The target was a bacterial DJ-1/PfpI domain-containing protein.

Target sequence: MTDKRIAIVLIDEFADWELGLFAAAARAWLGSSIVHYTPGGRVVRSMGGLSVTPEAALEDLTLEDFDALAVIGSSGWEAPDAPDVGPILRAALLAERPVGAICGGTLAAARAGILKERRHTSNAADYLRDHVPDYDGSHYVETPRAVIDGGLVTAPGSAPASFATGLLGLIWPDHPVVGELTAMISAEHRAA

Starting minibinder sequence: GRRSVSEIIRRVVAETDNEAFYYSALAEYVEKLEADGDDDIDAMSDEELEELLRRFLAELMGDV

This is the structural model for those sequences.
């Protein structure tokens, strides 16, 4: 099994629950490497109070570094000084590499222009509209689950499970473990 | 010297604000074209390859 390299973008106040399931499953059960990127390579603090030392600076992230890319949510994406990840998001999708964006991470995707022609979702339609002046919502999908289109997975912050399984499914499209993980992760919410 | 893909990429990205980033992205794009069995790169003139790379760069920069 060939190891995949997954780049994960974290900023201050990143939502731990949006990272943990995806990254742990990818690393521990599917054998990928995980590399965390932060602005300036600085330590970031999670919503849950973890101090995270990244492997690399976000400014050094290039297409050669990864097979897939995930942008983890944070209220920090709402700020005018949020990092510009548009170039790397566009490069990844043009190179047909899976991209995930969740919660506040969907603001980064909207600013990158990658939602314009793709079905997508977020915390709410007005979340994107209220924070991204030129946002075009014509392909917005009102759903509590992740949406997958054109190599892109988008999700509300409340849907970490379908975000994780959706993105894993793009990275390993025929891997039987992904189906097993999907069933396991979903079990808590299924009614008998 | 002789035209190489690398030299053409450098010319294309010279006007950008991040030559290293865009060079890497364009180099990967060419590698993908070659890997997918598209042998048209070797058949392209310098001008054709430069035009292709400039269109791809415009998309990367969000200009389209």
């Amino acid at each position: 099994m060939t190891d995949k390299r997954i780049a994960i973008v974290l900023i201050d106040e990143f939502a731990d629950w949006e990272l943990g399931l995806f990254a742990a499953a990818a690393r521990a059960w599917l054998g990928s490497s995980i590399v965390h990127y932060t602005p300036g390579g600085r330590v970031v603090r999670s919503m849950g109070g973890l101090s995270v030392t990244p492997e690399a600076a976000l400014e050094d992230l290039t297409l050669e570094d990864f097979d897939a890319l995930a942008v983890i949510g944070s209220s920090g994406w709402e700020a005018p000084d949020a990092p510009d990840v548009g170039p790397i998001l566009r490069a990844a999708l043009l190179a047909e590499r899976p991209v995930g964006a969740i919660c506040g991470g969907t603001l980064a995707a909207a600013r990158a222009g990658i939602l314009k022609e793709r079905r997508h979702t977020s915390n709410a339609a007005d979340y994107l509209r209220d924070h991204v002046p030129d946002y075009d919502g014509s392909h917005y999908v009102e759903t509590p689950r992740a949406v997958i289109d054109g190599g892109l997975v988008t999700a509300p912050g409340s849907a970490p499970a379908s975000f994780a399984t959706g993105l894993l499914g793009l990275i390993w499209p025929d891997h039987p473990v992904v189906g097993e993980l999907t069933a396991m992760i979903s079990a808590e919410h299924r009614a008998a | 010297g002789r035209r190489s893909v690398s030299e053409i990429i450098r010319r294309v990205v010279a006007e950008t604000d991040n030559e290293a980033f865009y060079y890497s992205a364009l180099a990967e794009y060419v590698e993908k074209l070659e890997a997918d069995g598209d042998d048209d790169i070797d058949a392209m003139s310098d001008e054709e390859l430069e035009e292709l790379l400039r269109r791809f760069l415009a998309e990367l920069m969000g200009d389209v």

All structures and changes in binding described here were computed, not measured.

## Variant 1: Phe21Leu

Phe21Leu altered helix 2 of the starting binder, which had no reliably modelled position on the target and hence no assignable contacts. Predicted affinity went up, and the variant became the current lead. The binder now adopted a defined pose, with Leu21 against target Thr62, Pro87 and Ile88. The smaller, branched side chain probably fitted this largely nonpolar patch better than a rigid ring.

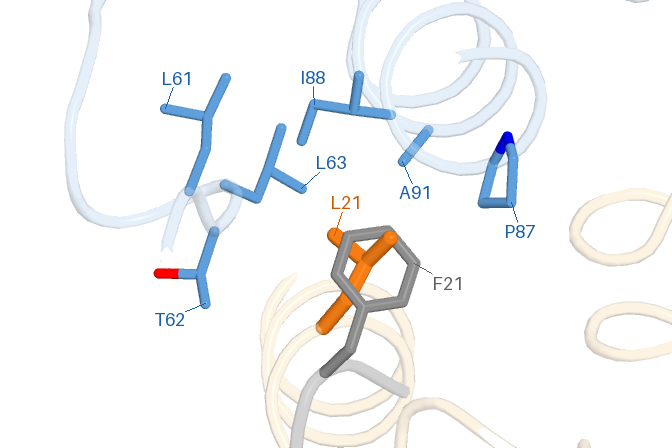
Phe21Leu, with the old side chain in gray, the new one in orange, and target Leu61, Thr62, Leu63, Pro87, Ile88 and Ala91 in blue. These views use one predicted model apiece and draw its polar contacts as dashes; the text counts only contacts that most of the models share.

## Variant 2: Arg3Glu

Arg3Glu reversed the charge of a binder loop residue that made no consistent target contact. The variant was expected to bind about as well as the current lead, which was retained. Glu3 also found no steady partner, suggesting that charge mattered little here.

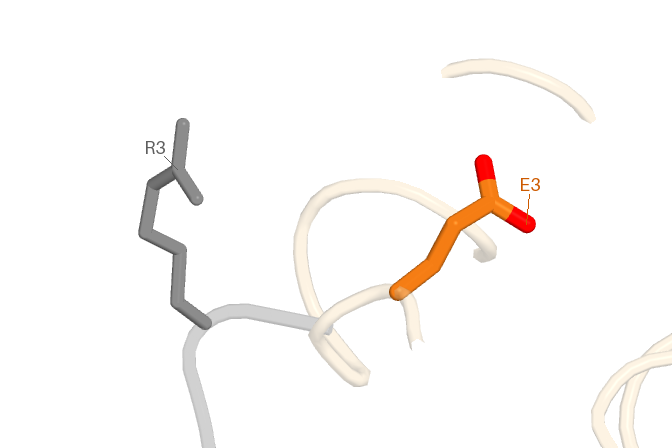
Arg3Glu, with the earlier binder superimposed on the new pose and no target residue near enough to draw.

## Variant 3: Gly62Asn

Gly62Asn added a side chain in the binder's C-terminal loop, where glycine had grazed target Arg90. Introducing it lowered predicted affinity, and the change was dropped. The binder could no longer be placed reliably. Asparagine may have crowded the target or restricted a backbone conformation available to glycine.

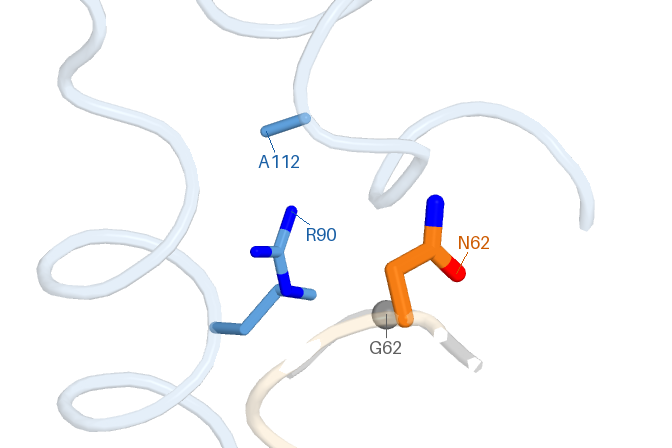
Gly62Asn, shown with target Arg90 and Ala112.

## Variant 4: Tyr22Ile

Tyr22Ile replaced an aromatic residue in binder helix 2 that rested against target Pro87. Computed affinity fell sharply, and Tyr22 was kept. No dependable pose remained. Aromatic rings often stack well against proline, and the shorter, β-branched isoleucine probably could not supply an equivalent surface.

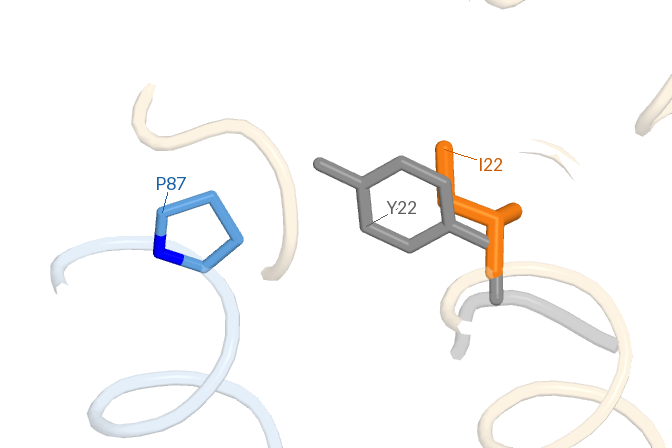
Tyr22Ile, shown with target Pro87.

## Variant 5: Lys32Met

Lys32Met changed a residue in binder helix 2 that hydrogen-bonded to the backbone of target Ala95. The variant was predicted to bind less tightly than the current lead and was set aside. Its placement on the target became uncertain. Methionine offered similar reach but no side-chain donor, so loss of the hydrogen bond was a likely cause.

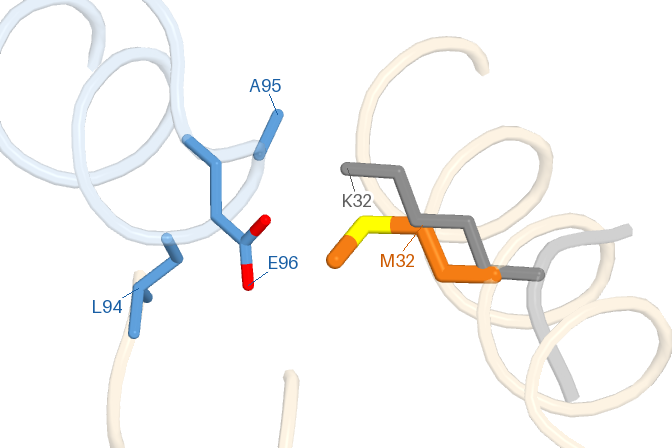
Lys32Met, shown with target Leu94, Ala95 and Glu96.

## Variant 6: Met61Lys

Met61Lys placed a positive charge in binder helix 3, at a residue whose backbone hydrogen-bonded to target Arg90. Introducing it left predicted affinity about the same, and the current lead stood. Lys61 preserved the bond, which used the main chain and could plausibly accommodate either flexible side chain.

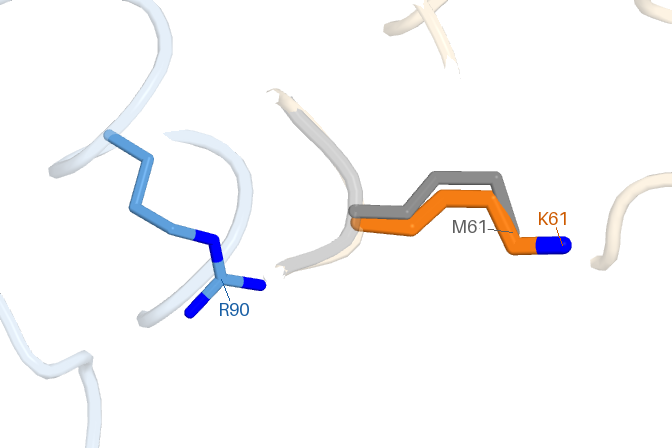
Met61Lys, shown with target Arg90.

## Variant 7: Lys32Phe

Lys32Phe put an aromatic ring in place of the binder lysine that bonded to the backbone of target Ala95. Modelled affinity dropped steeply, and Lys32 stayed. The complex lacked a well-defined pose. Like methionine, phenylalanine could not donate the hydrogen bond, and its rigid bulk may have accounted for the larger penalty.

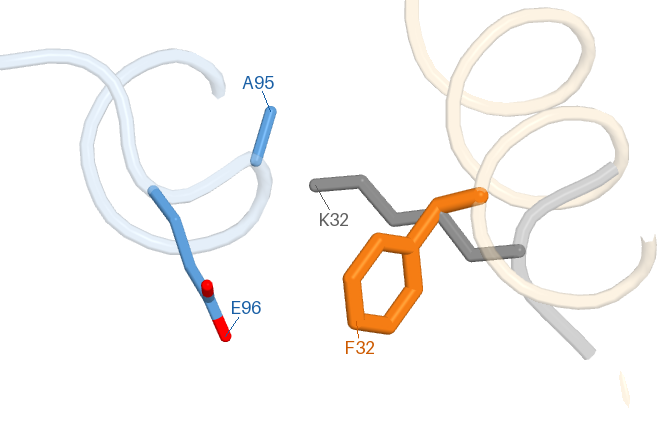
Lys32Phe, shown with target Ala95 and Glu96.

## Variant 8: Met61Tyr

Met61Tyr introduced a ring at the binder helix 3 position whose backbone bonded to target Arg90. The variant was expected to bind far less tightly than the current lead and was discarded. No reliable binding arrangement emerged. Since lysine had been tolerated, the likely difficulty lay in the width and stiffness of tyrosine rather than in the loss of methionine.

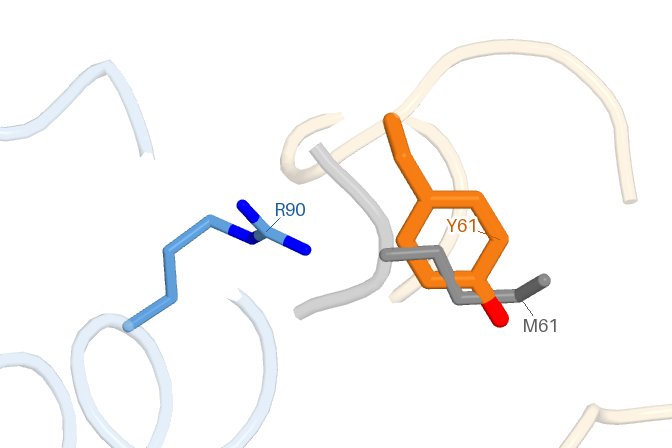
Met61Tyr, with the variant superimposed on the earlier design's pose and target Arg90 drawn.

## Variant 9: Phe56Tyr

Phe56Tyr added a hydroxyl to a ring in binder helix 3 that lay against target Leu94. Predicted affinity was essentially flat, and the change was not adopted. Tyr56 only brushed target Leu94 and Ala95, while binder Leu21 lost its contact with target Thr62. Close aromatic packing at position 56 therefore appeared dispensable.

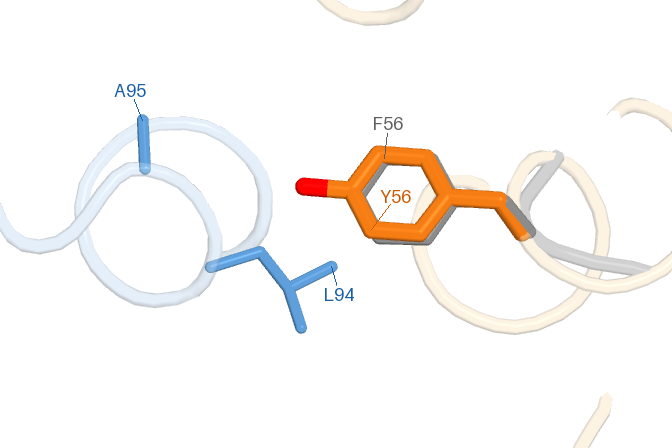
Phe56Tyr, shown with target Leu94 and Ala95.

## Variant 10: Phe56Lys

Phe56Lys exchanged the same binder ring, in contact with target Leu94, for a flexible, charged side chain. The variant was predicted to bind more tightly than the current lead and replaced it, carrying Phe21Leu+Phe56Lys forward.

Lys56 itself made only a glancing contact with Leu94. Elsewhere, binder Tyr29 settled against Leu94, binder Ser24 went from packing against target Glu64 to hydrogen-bonding with it, and binder Leu21 lost contact with target Thr62. The benefit may thus have been indirect, since tyrosine had also loosened the contact at position 56 but brought neither new interaction.

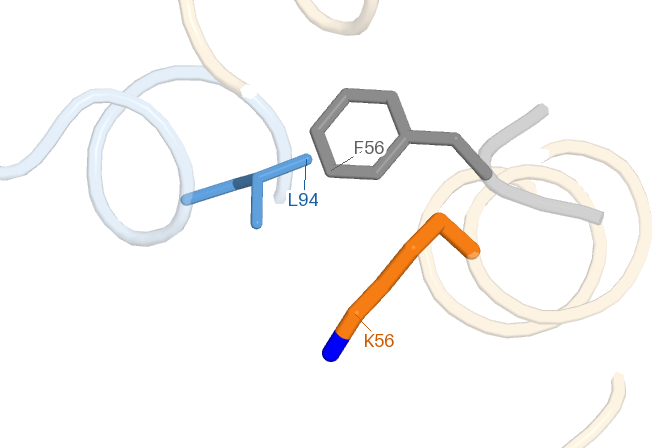
Phe56Lys, shown with target Leu94.

## Variant 11: Leu60Ile

Leu60Ile moved the side-chain branch point of a residue in binder helix 3 that contacted target Ala91 and Leu94 and hydrogen-bonded through its backbone to target Arg90. Introducing it raised predicted affinity greatly, and Phe21Leu+Phe56Lys+Leu60Ile became the current lead.

The pose shifted, leaving Ile60 against target Arg90, Leu93 and Leu94. Arg90 gained a salt bridge with binder Asp17 and a hydrogen bond with binder Tyr22, while binder Leu21 reached target Leu63. In exchange, binder Ser24 lost its bond to Glu64, Tyr29 its contact with Leu94, and Met61 its backbone bond to Arg90. Because the two isomers were similarly hydrophobic, the gain probably came from shape, which reseated the binder and let its side chains engage Arg90 more fully.

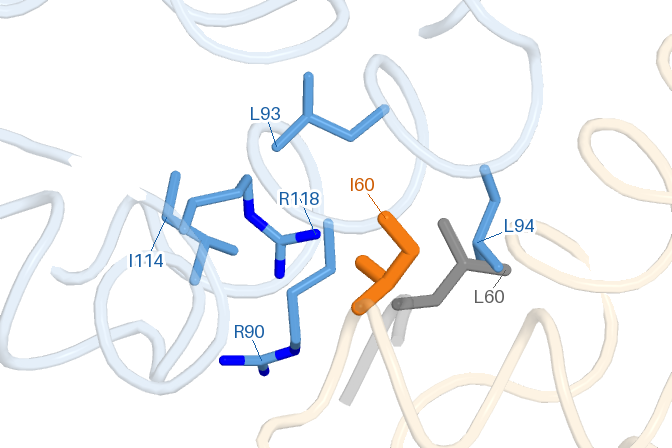
Leu60Ile, with the earlier binder superimposed on the new pose and target Arg90, Leu93, Leu94, Ile114 and Arg118 drawn.

## Variant 12: Ser24Lys

Ser24Lys lengthened a residue in binder helix 2 that now lightly touched target Leu63. Computed affinity stayed roughly level, and Ser24 was retained. Lys24 lay along target Glu64 and formed a salt bridge with it. The cost of desolvating the charges and ordering a flexible side chain may have offset that attraction.

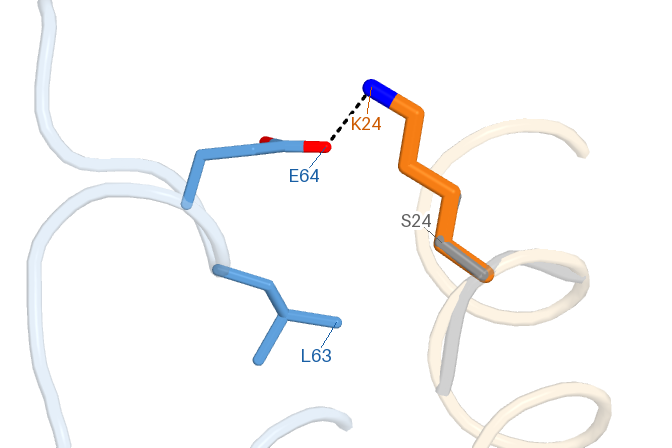
Ser24Lys, shown with target Leu63 and Glu64.

## Variant 13: Glu59Leu

Glu59Leu removed a charge from binder helix 3, at a residue in marginal contact with target Glu117 and Arg118. The variant was expected to bind about as tightly as the current lead and was not carried forward. Leu59 rested against Glu117, but this charged loop probably offered little reward for a hydrophobic side chain.

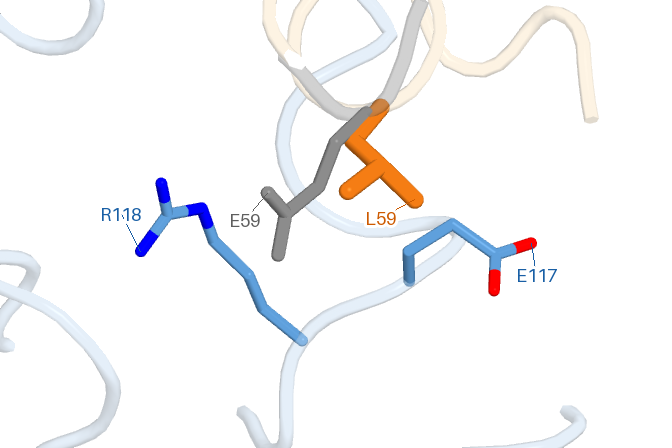
Glu59Leu, shown with target Glu117 and Arg118.

## Variant 14: Glu28Val

Glu28Val replaced a residue in binder helix 2 that contacted target Ala95 and formed a salt bridge with target Arg97. Introducing it lowered predicted affinity severely, and Glu28 was kept. The binder's position could no longer be assigned with confidence. Valine lacked the charge and reach for the salt bridge, a likely cause to which its weaker helix preference may have added.

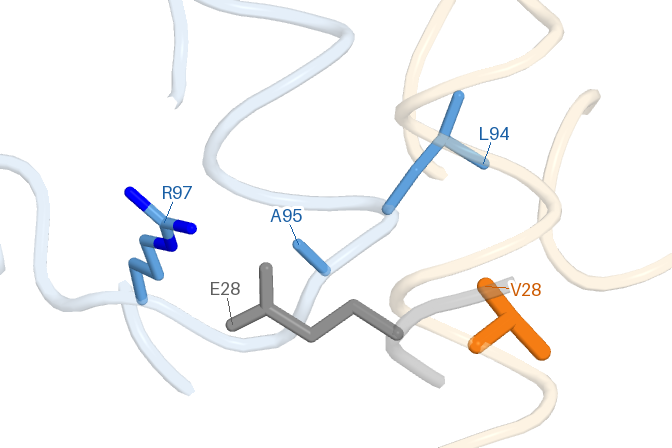
Glu28Val, with the variant superimposed on the earlier design's pose and target Leu94, Ala95 and Arg97 drawn.

## Variant 15: Ala25Phe

Ala25Phe enlarged a residue in binder helix 2 that sat against target Ala91, Leu94 and Ala95. Predicted affinity went down by a wide margin, and the change was rejected. The variant had no dependable pose. The binder and target helices probably approached closely enough here to admit a methyl group but not a phenyl ring.

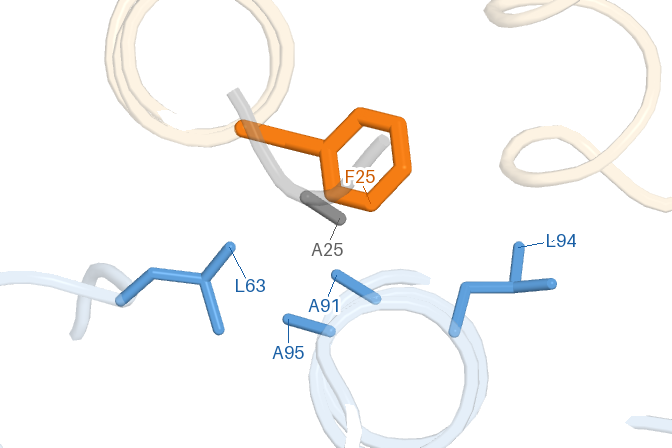
Ala25Phe, shown with target Leu63, Ala91, Leu94 and Ala95.

## Final design and interface preferences

The best design was Phe21Leu+Phe56Lys+Leu60Ile, which had a confidently modelled interface and was predicted to bind far better than the starting binder.

Final sequence: GRRSVSEIIRRVVAETDNEALYYSALAEYVEKLEADGDDDIDAMSDEELEELLRRKLAEIMGDV

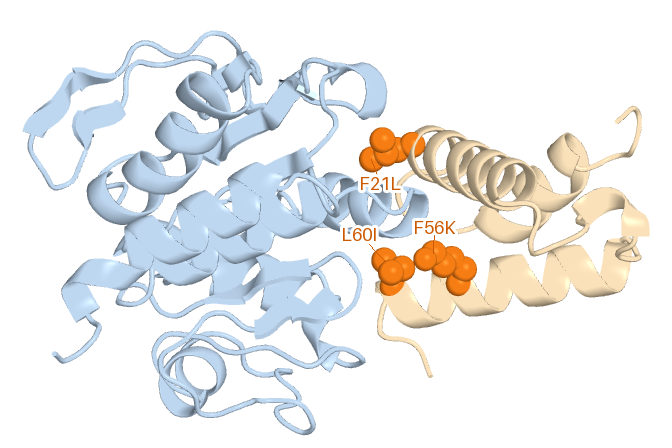
The whole final complex, with the target in pale blue, the binder in pale orange and the side chains changed by Phe21Leu+Phe56Lys+Leu60Ile as orange spheres.

The predictions favored a closely fitted nonpolar face, formed by binder helices 2 and 3, over the helical target surface from Pro87 to Ala95. On the binder, they favored leucine at position 21 against target Leu63, Pro87, Ile88 and Ala91, tyrosine at 22, a small residue at 25, and isoleucine at 60. Binder Leu26 and Leu57 also covered target Leu94, although neither was varied.

Polar interactions bordered this face. Binder Asp17 and Tyr22 engaged target Arg90, an acidic residue at binder position 28 paired with target Arg97, and a long hydrogen-bond donor at 32 reached the backbone of target Ala95 and Glu96. Lysine was preferred to either aromatic residue at binder position 56, and in the final pose it lay against Leu94 and formed a salt bridge with Glu96. A flexible side chain suited binder position 61, as did glycine at 62, whose backbone bonded to target Lys116.

The predictions disfavored aromatic bulk at binder positions 21, 25, 32 and 61, asparagine at 62, and removal of the Tyr22 ring, the Glu28 carboxylate or the Lys32 amine. They gave no clear reward for charge reversal at position 3 or for added peripheral contacts at 24 and 59.